The target was the ribonuclease VapC from Pseudomonadota.

Target sequence: MKYLLDTNAISHALKFPAGPVGRRLFEEDADALCTSIVVVAELRFGYMRRGSERLKRDVETLVGSLDILPWESPAEWKYAELRLALERAGTPIGQMDMLIAAHALALDAVVVTANEREFAQVPGLKVENWERD

Starting minibinder sequence: EEEEEEEEEEEEDDEEDEIYDLILDLMAEFRELQKVPKGSEEAKKLIKEIKELIEQILELLKKNGGGDDDENKEIFEILKVAKEKVKKYKK

Backbone model:
């Protein structure tokens, strides 16, 4: 089972390293954990916008300890399919969320996120929220 | 808008923040340990650093009054997992 960590899951672990997300990160085998280059882009934008050297250090420490996977084929096929399905269903989600969902589908990975409602709308996507016990 | 800024203003240099930074370092060091060959000089160095981080966290927990609140329990659980992982990696 491979877990792809979304931006808010990583942010929670940064704020609460001993909390439920941080604990799961520690307990899971390293080869079971990854994140998307798209997620890392969001995290880097976040600390650049804030201008916080502490946040920069924390982000780079945690993401540097994960497998940062490139967004590549077949994610573009999954993206086109899920975007069309969401439009036809009238249930749009954020554009970055679509990229992350496509990445997880291409990897057959579970998205780890606090934003369950958004990701649950994507057909075939496995979703877990590690902030809940 | 993000409000962690005011908690960390000029007087927030408490031991809780220091412990959290050490836990993040510990996670990163375990990740690096998994990337290097077992028994290598790199692995031995990382194991030593991991043990030092665990001891630093334990010393800070002692200063915080011995770990009877919920947050200290979570930290002790992470340390327990870390110690078990070190045992597995030594062999």
């Amino acid at each position: 089972m491979k877990y792809l960590l979304d931006t808010n899951a990583i942010s929670h672990a940064l704020k609460f390293p001993a909390g439920p997300v941080g604990r799961r990160l520690f307990e899971e085998d390293a080869d079971a954990l990854c994140t998307s280059i798209v997620v890392v882009a969001e995290l880097r934008f976040g600390y650049m916008r804030r201008g916080s050297e502490r946040l920069k250090r924390d982000v780079e420490t945690l993401v540097g300890s994960l497998d940062i996977l490139p967004w590549e084929s077949p994610a573009e096929w999954k993206y086109a399919e899920l975007r069309l399905a969401l439009e036809r269903a009238g249930t749009p989600i954020g554009q970055m969320d679509m990229l992350i969902a496509a990445h997880a589908l291409a990897l057959d990975a579970v998205v780890v996120t606090a934003n369950e409602r958004e990701f649950a709308q994507v057909p075939g996507l496995k979703v877990e929220n590690w902030e809940r016990d | 808008e993000e409000e962690e800024e005011e908690e960390e203003e000029e007087e927030e240099d408490d031991e809780e923040d220091e412990i959290y930074d050490l836990i993040l370092d510990l996670m990163a060091e375990f990740r690096e340990l998994q990337k290097v060959p077992k028994g290598s000089e790199e692995a031995k160095k990382l194991i030593k650093e991991i043990k030092e981080l665990i001891e630093q966290i334990l010393e800070l927990l002692k200063k915080n009054g011995g770990g009877d609140d919920d947050e200290n329990k979570e930290i002790f659980e992470i340390l327990k997992v870390a110690k078990e992982k070190v045992k597995k990696y030594k062999k």

Every structure and binding outcome here was predicted by computation, and none was measured.

## Design 1

Changing binder Leu24 to Asn and Glu74 to Ala made predicted affinity fall sharply. Leu24, in helix 1, had rested against target Leu14, Pro17 and Asp58, while Glu74, in helix 3, had touched target Ala18. The new complex could not be modelled reliably, so its contacts were unknown. A polar amide probably suited the greasy leucine and proline poorly, though the two substitutions were not separated. The starting design remained the parent sequence.

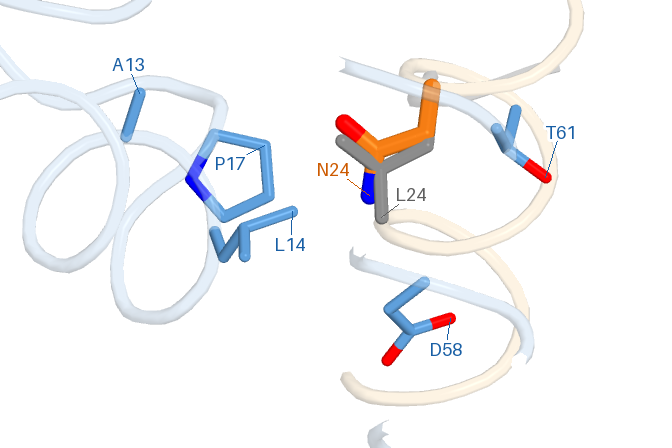
Binder Leu24 to Asn near target Leu14, Pro17 and Asp58, with the old side chain gray, the new one orange and target residues blue. Throughout, dashed lines are the polar contacts of just the one model drawn; the text follows the consensus of the predictions, so the two can differ.

## Design 2

Binder Gln34 to Trp with Glu77 to Asp was predicted to be harmless. Gln34, in helix 1, had packed against target Ala30, whereas the tryptophan found no lasting partner. In helix 3, Asp77 formed a salt bridge with target Arg23, which the glutamate had only grazed. The loss and gain may have cancelled, and neither substitution was kept.

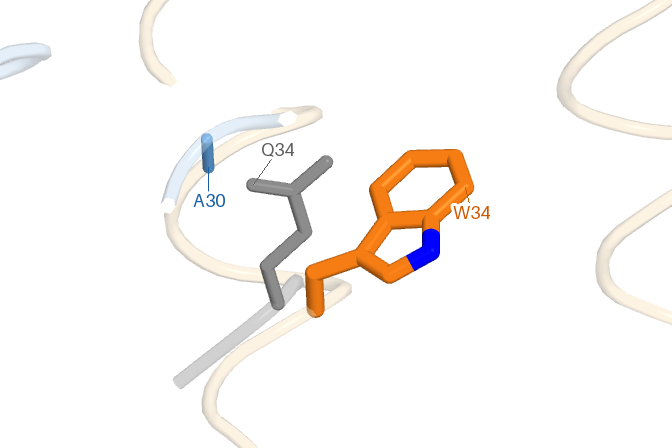
Binder Gln34 to Trp beside target Ala30.

## Design 3

With binder Asp21 to Ile and Asp25 to Trp, both in helix 1, predicted affinity fell. Asp21 had formed a salt bridge with target Arg54, despite lying near the like-charged Asp58. Isoleucine lost the bridge and scarcely reached Asp58, while Trp25 gained packing against target Thr61. A nonpolar side chain facing these charged residues was a plausible cost, but the bulky tryptophan could also have contributed. The parent sequence stood.

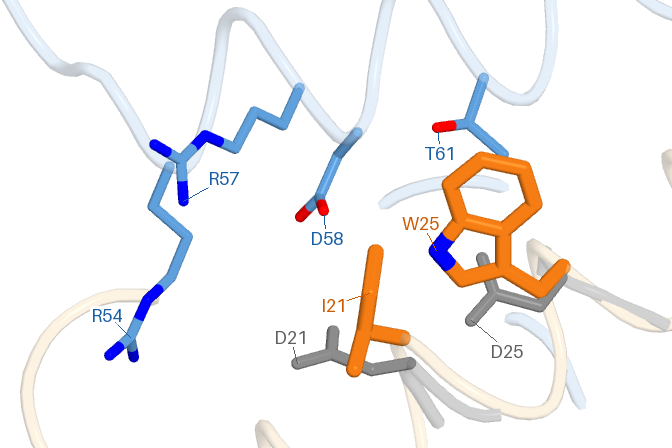
Binder Asp21 to Ile and Asp25 to Trp near target Arg54, Arg57, Asp58 and Thr61.

## Design 4

Binder Phe30 to Gln and Arg31 to Lys, neighbours in helix 1, raised predicted affinity. Gln30 gave up most of the phenylalanine's contact with target Phe26. Lys31 retained the arginine's packing against target Ala30 and Ser65, but traded a hydrogen bond to the Ser65 backbone for bonds to the backbone of target Leu25, Phe26 and Glu28. Its compact ammonium group seemed well suited to carbonyls exposed at the end of a target helix. Binder Ile23 also reached target Phe26, and binder Met27 reached target Leu25. The pair was carried into a new parent sequence.

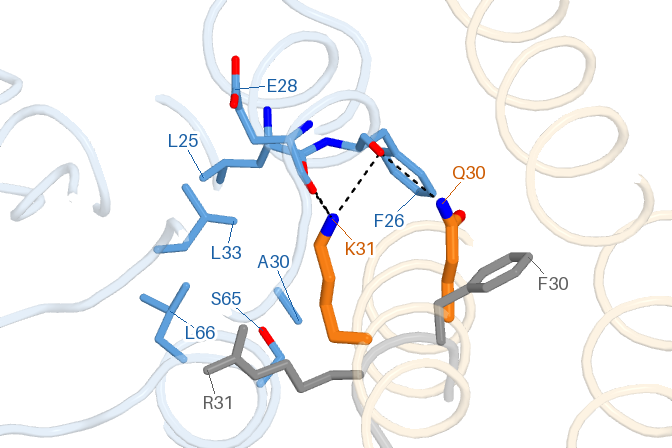
Binder Arg31 to Lys and Phe30 to Gln near target Leu25, Phe26, Glu28, Ala30 and Ser65.

## Design 5

Binder Met27 to Tyr with Ala82 to Ile was predicted to be harmful. Met27, in helix 1, had lain against target Gly22, Leu25 and Phe26. Tyrosine lost Gly22 but reached Leu62 and Ser65, and Ile82 in helix 3 added contact with target Phe26. A salt bridge from binder Lys35 to target Asp67 disappeared. The added packing did not explain the decline, although a rigid ring may have fitted less comfortably than flexible methionine. Both substitutions were dropped.

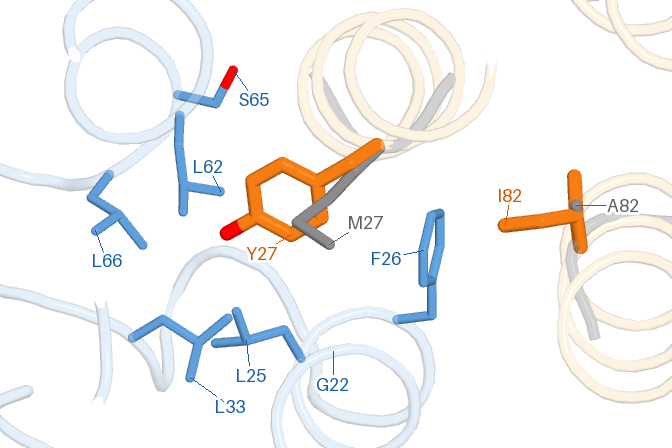
Binder Met27 to Tyr and Ala82 to Ile around target Gly22, Leu25, Phe26, Leu62 and Ser65.

## Design 6

A large fall in predicted affinity followed binder Met27 to Ala and Glu77 to Arg. Alanine still touched target Phe26 but no longer reached Gly22 or Leu25, while Arg77 placed a positive charge close to target Arg23. Lost hydrophobic packing and charge repulsion were both likely costs, and their shares could not be told apart. The parent sequence was retained.

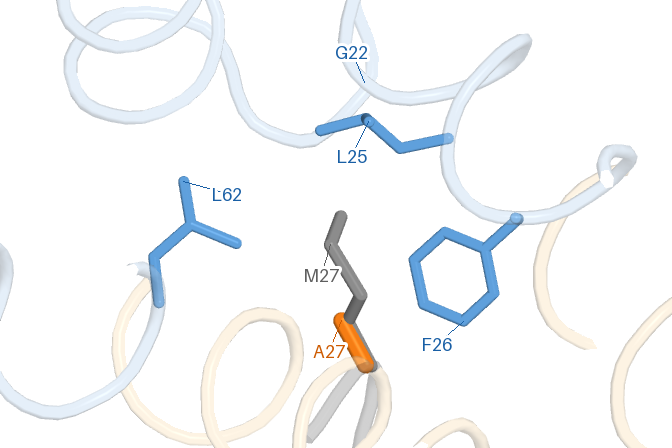
Binder Met27 to Ala near target Gly22, Leu25, Phe26 and Leu62.

## Design 7

Predicted affinity rose with binder Tyr20 to Asn and Ala28 to Tyr, both in helix 1. Asn20 touched target Pro17, as the tyrosine had. Ala28 had only brushed target Thr61 and Ser65, but Tyr28 packed against Gly64 and made a backbone-mediated hydrogen bond with Ser65. Lacking a side chain, glycine offers a flat surface that can suit a ring. Binder Leu24 also gained target Leu62, and binder Met27 gained Ser65. This broader coverage probably helped, though neither substitution was tested alone. The design became the parent sequence.

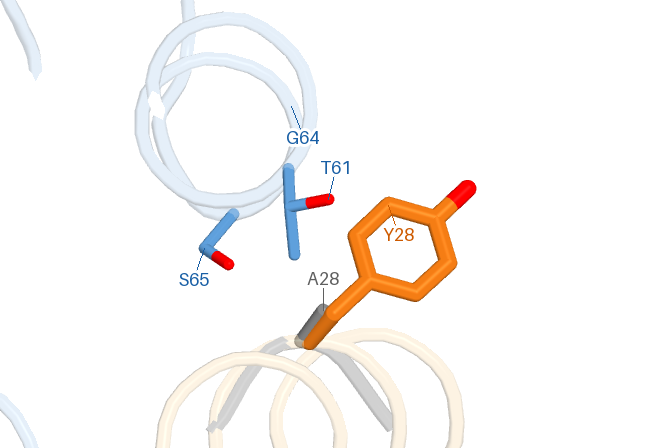
Binder Ala28 to Tyr beside target Thr61, Gly64 and Ser65.

## Design 8

Binder Lys31 to Ser together with Val81 to Glu lowered predicted affinity. Serine touched only target Ser65, losing Ala30 and the hydrogen bonds to the Leu25 and Glu28 backbone, presumably for lack of reach. Glu81, in helix 3, kept the valine's contacts with target Phe26 and Glu27 but brought an acid to an aromatic and acidic surface. Binder Lys85 also lost its salt bridge to target Asp29. Either substitution could have been responsible, and neither was adopted.

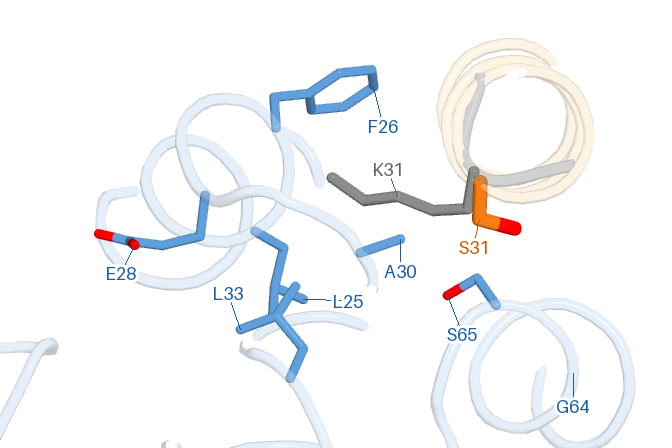
Binder Lys31 to Ser near target Leu25, Glu28, Ala30 and Ser65.

## Design 9

In helix 3, binder Ile78 to Trp and Lys85 to His were predicted to be harmful. Tryptophan met the same target residues as isoleucine, Ala18, Arg23 and Phe26, yet binder Ile23 and Leu26 both lost touch with Phe26, suggesting crowding. His85 packed against that phenylalanine but gave up the lysine's hydrogen bond to the target Glu27 backbone and its salt bridge to Asp29. The parent sequence stayed as it was.

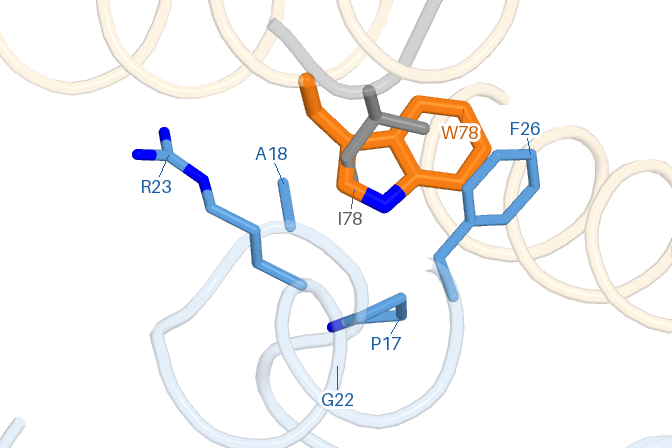
Binder Ile78 to Trp against target Ala18, Arg23 and Phe26.

## Design 10

Binder Ile23 to Ala and Glu74 to Asp left predicted affinity essentially unchanged. In helix 1, alanine withdrew from target Pro17 and Phe26, where isoleucine had packed. Asp74 preserved both the contact with target Ala18 and the salt bridge to Arg23. The isoleucine's packing therefore appeared dispensable, but neither substitution was carried forward.

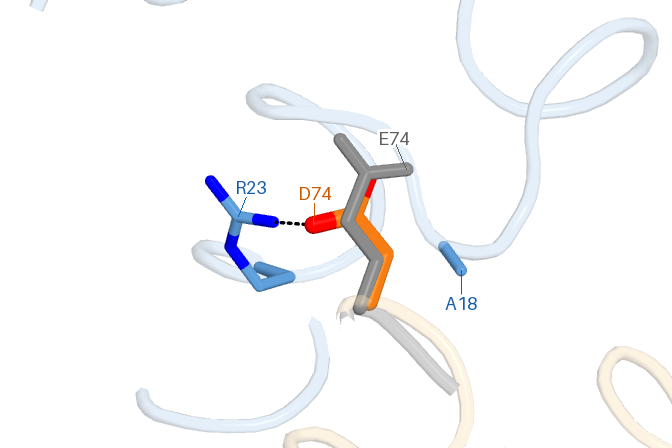
Binder Glu74 to Asp beside target Ala18 and Arg23.

## Design 11

When binder Asn20 went to Ser and Met27 to Gln, predicted affinity fell. Ser20 still touched target Pro17. Gln27 stayed against target Leu25 and Phe26 and hydrogen bonded to Ser65, while binder Tyr28 lost its own bond to that serine. Glutamine is about as long as methionine, so burying a polar amide against nonpolar residues was a reasonable suspect, although the serine's effect was not isolated. The pair was set aside.

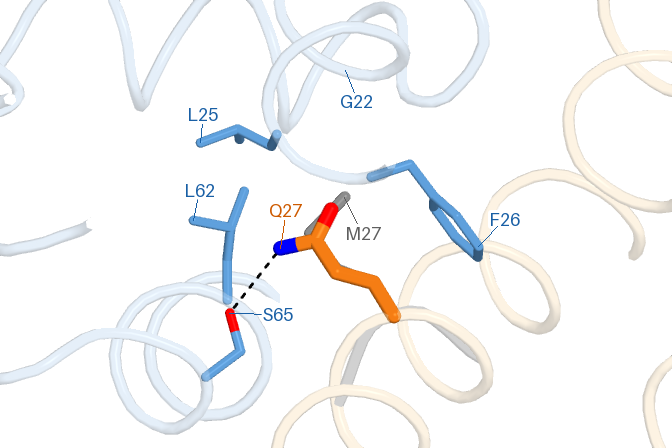
Binder Met27 to Gln near target Leu25, Phe26 and Ser65.

## Design 12

Binder Ile23 to Tyr with Lys35 to Leu, both in helix 1, was predicted to be very harmful. Tyr23 kept target Pro17 but exchanged Phe26 for Ala18, while position 35 made only glancing contact before and after. Hydrogen bonds from binder Asp17 to target Arg54 and from binder Tyr28 to target Ser65 vanished. Since alanine had been tolerated at position 23, excess bulk shifting the helix seemed likelier than lost packing as the cause. The parent sequence was kept.

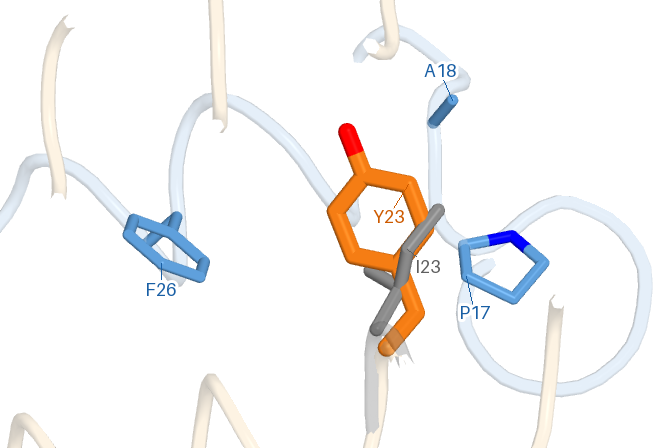
Binder Ile23 to Tyr near target Pro17, Ala18 and Phe26.

## Design 13

Predicted affinity dropped with binder Glu2 to Val and Lys31 to Arg. Position 2 had no persistent target contact in either form, which pointed to position 31. Arginine kept the hydrogen bond to the target Leu25 backbone and reached Leu33, but lost the Glu28 backbone bond and the Ala30 packing. Positive charge alone was apparently insufficient, and the broad guanidinium group may have fitted these carbonyls less well than lysine's tip. Neither substitution was retained.

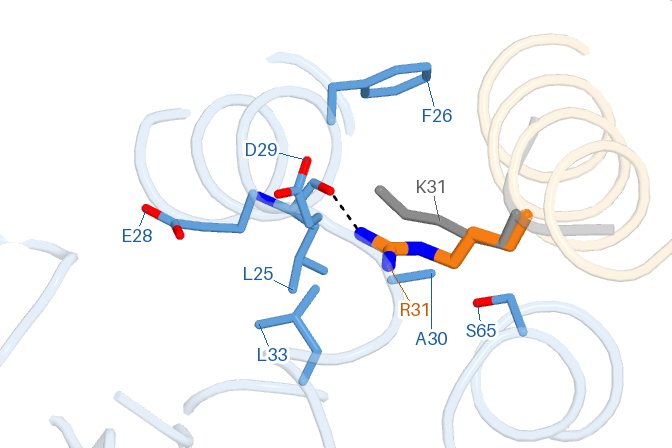
Binder Lys31 to Arg among target Leu25, Glu28, Ala30, Leu33 and Ser65.

## Design 14

Binder Glu3 to Gln and Glu74 to Lys were predicted to be harmless. Position 3 stayed clear of the target. Lys74 still touched target Ala18 but lost the salt bridge to Arg23, so that bridge seemed to contribute little. This tolerance also made the loss of Leu24 the likelier problem in Design 1, though alanine at position 74 was never tested alone. The parent sequence did not change.

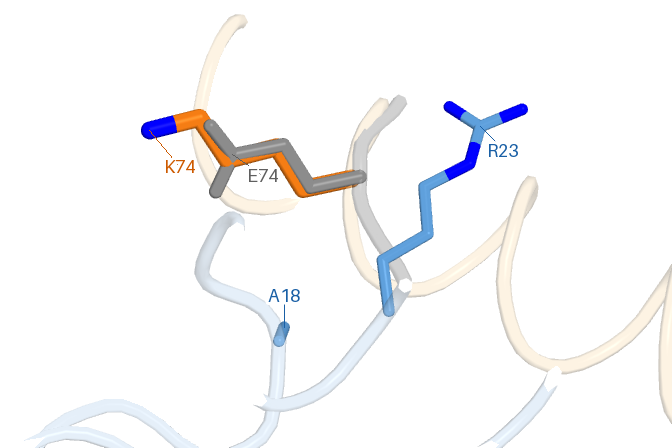
Binder Glu74 to Lys beside target Ala18 and Arg23.

## Design 15

Binder Ile78 to Val with Val81 to Ile was predicted to be helpful. Val78 maintained contact with target Ala18, Arg23 and Phe26, while Ile81 added Arg23 to its existing partners, Phe26 and Glu27. Together the substitutions moved a methyl group about one turn along helix 3, perhaps giving a closer fit around the phenylalanine and the arginine's aliphatic stem. Both entered the parent sequence.

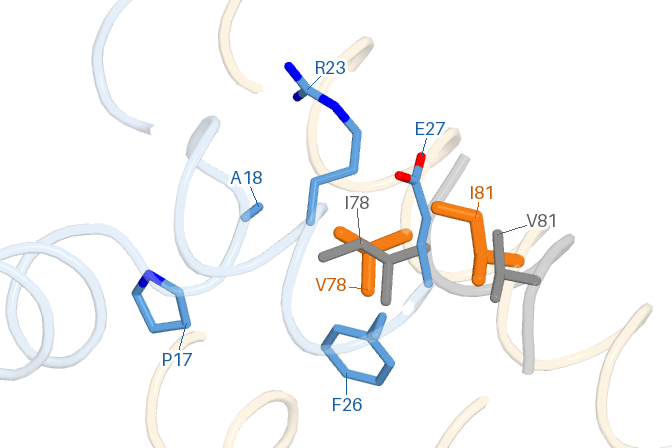
Binder Ile78 to Val and Val81 to Ile near target Ala18, Arg23, Phe26 and Glu27.

## Design 16

Predicted affinity held steady after binder Glu4 to Gly and Lys62 to Ser. These positions, in helices 1 and 2 respectively, made no stable target contact before or after, so little effect was unsurprising. The substitutions were not kept.

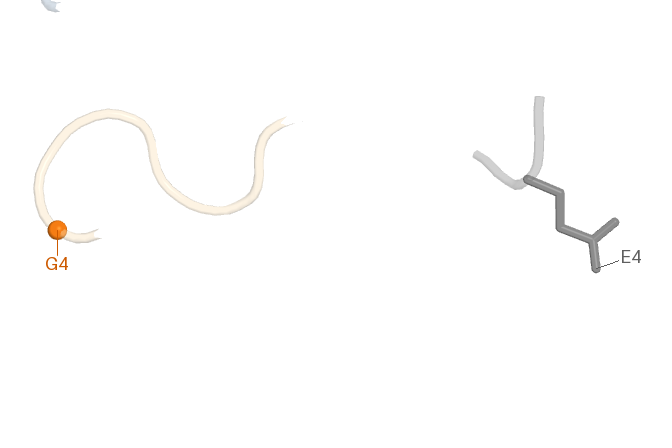
Binder Glu4 to Gly, with the old binder laid onto the new pose and no target residue near enough to draw.

## Design 17

Binder Asp21 to Ser and Leu24 to Ile made little difference to predicted affinity. Serine replaced salt bridges to target Arg54 and Arg57 with hydrogen bonds to Arg54 and Asp58, also removing a like-charge pairing with Asp58. Ile24 kept target Pro17, Asp58 and Leu62 and added Leu14 and Thr61, though binder Tyr28 lost its hydrogen bond to target Ser65. Keeping position 21 polar and position 24 hydrophobic appeared sufficient. The parent sequence stood.

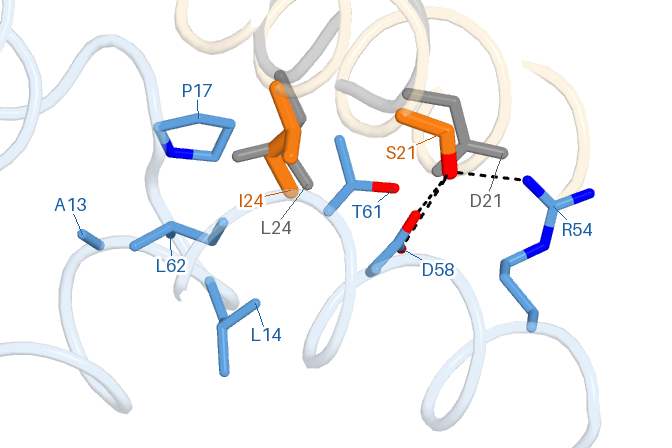
Binder Leu24 to Ile and Asp21 to Ser near target Leu14, Pro17, Arg54, Asp58, Thr61 and Leu62.

## The resulting binder

Design 15 was the best overall, with a confidently modelled interface and predicted affinity far above the start. It carried Tyr20 to Asn, Ala28 to Tyr, Phe30 to Gln, Arg31 to Lys, Ile78 to Val and Val81 to Ile.

Final sequence: EEEEEEEEEEEEDDEEDEINDLILDLMYEQKELQKVPKGSEEAKKLIKEIKELIEQILELLKKNGGGDDDENKEIFEVLKIAKEKVKKYKK

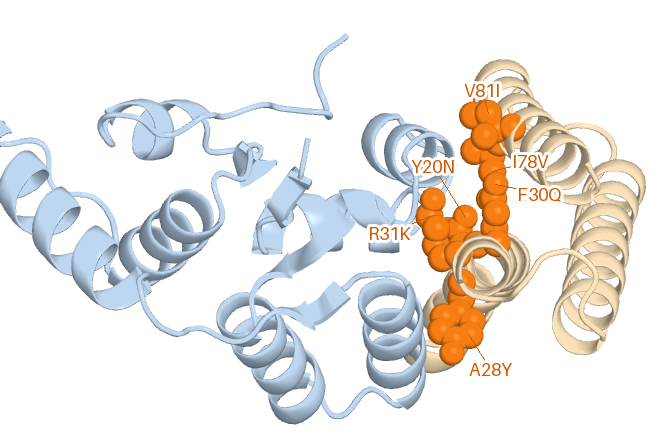
The final complex, with the target pale blue, the binder pale orange and side chains that differ from the start as orange spheres.

## What the predictions favored

Substitutions came in pairs, so preferences at single positions were inferences. The predictions favored moderately sized hydrophobic side chains from binder helices 1 and 3 around target Phe26, notably Met27, Val78 and Ile81. Binder position 24 suited leucine or isoleucine against target Pro17 and Leu62, and position 28 suited tyrosine over target Gly64.

Around that core, they favored binder Lys31 bonding to the target backbone at Leu25 and Glu28, Lys85 facing target Asp29, and a small polar or acidic residue at position 21 facing target Arg54. Binder position 74 accepted either charge.

The features to avoid, each seen in a design with lower predicted affinity, were large aromatics at binder positions 23, 27 and 78, polar side chains at 24, 27 and 81, alanine at 27, serine or arginine at 31, isoleucine at 21, and a positive charge at 77 beside target Arg23.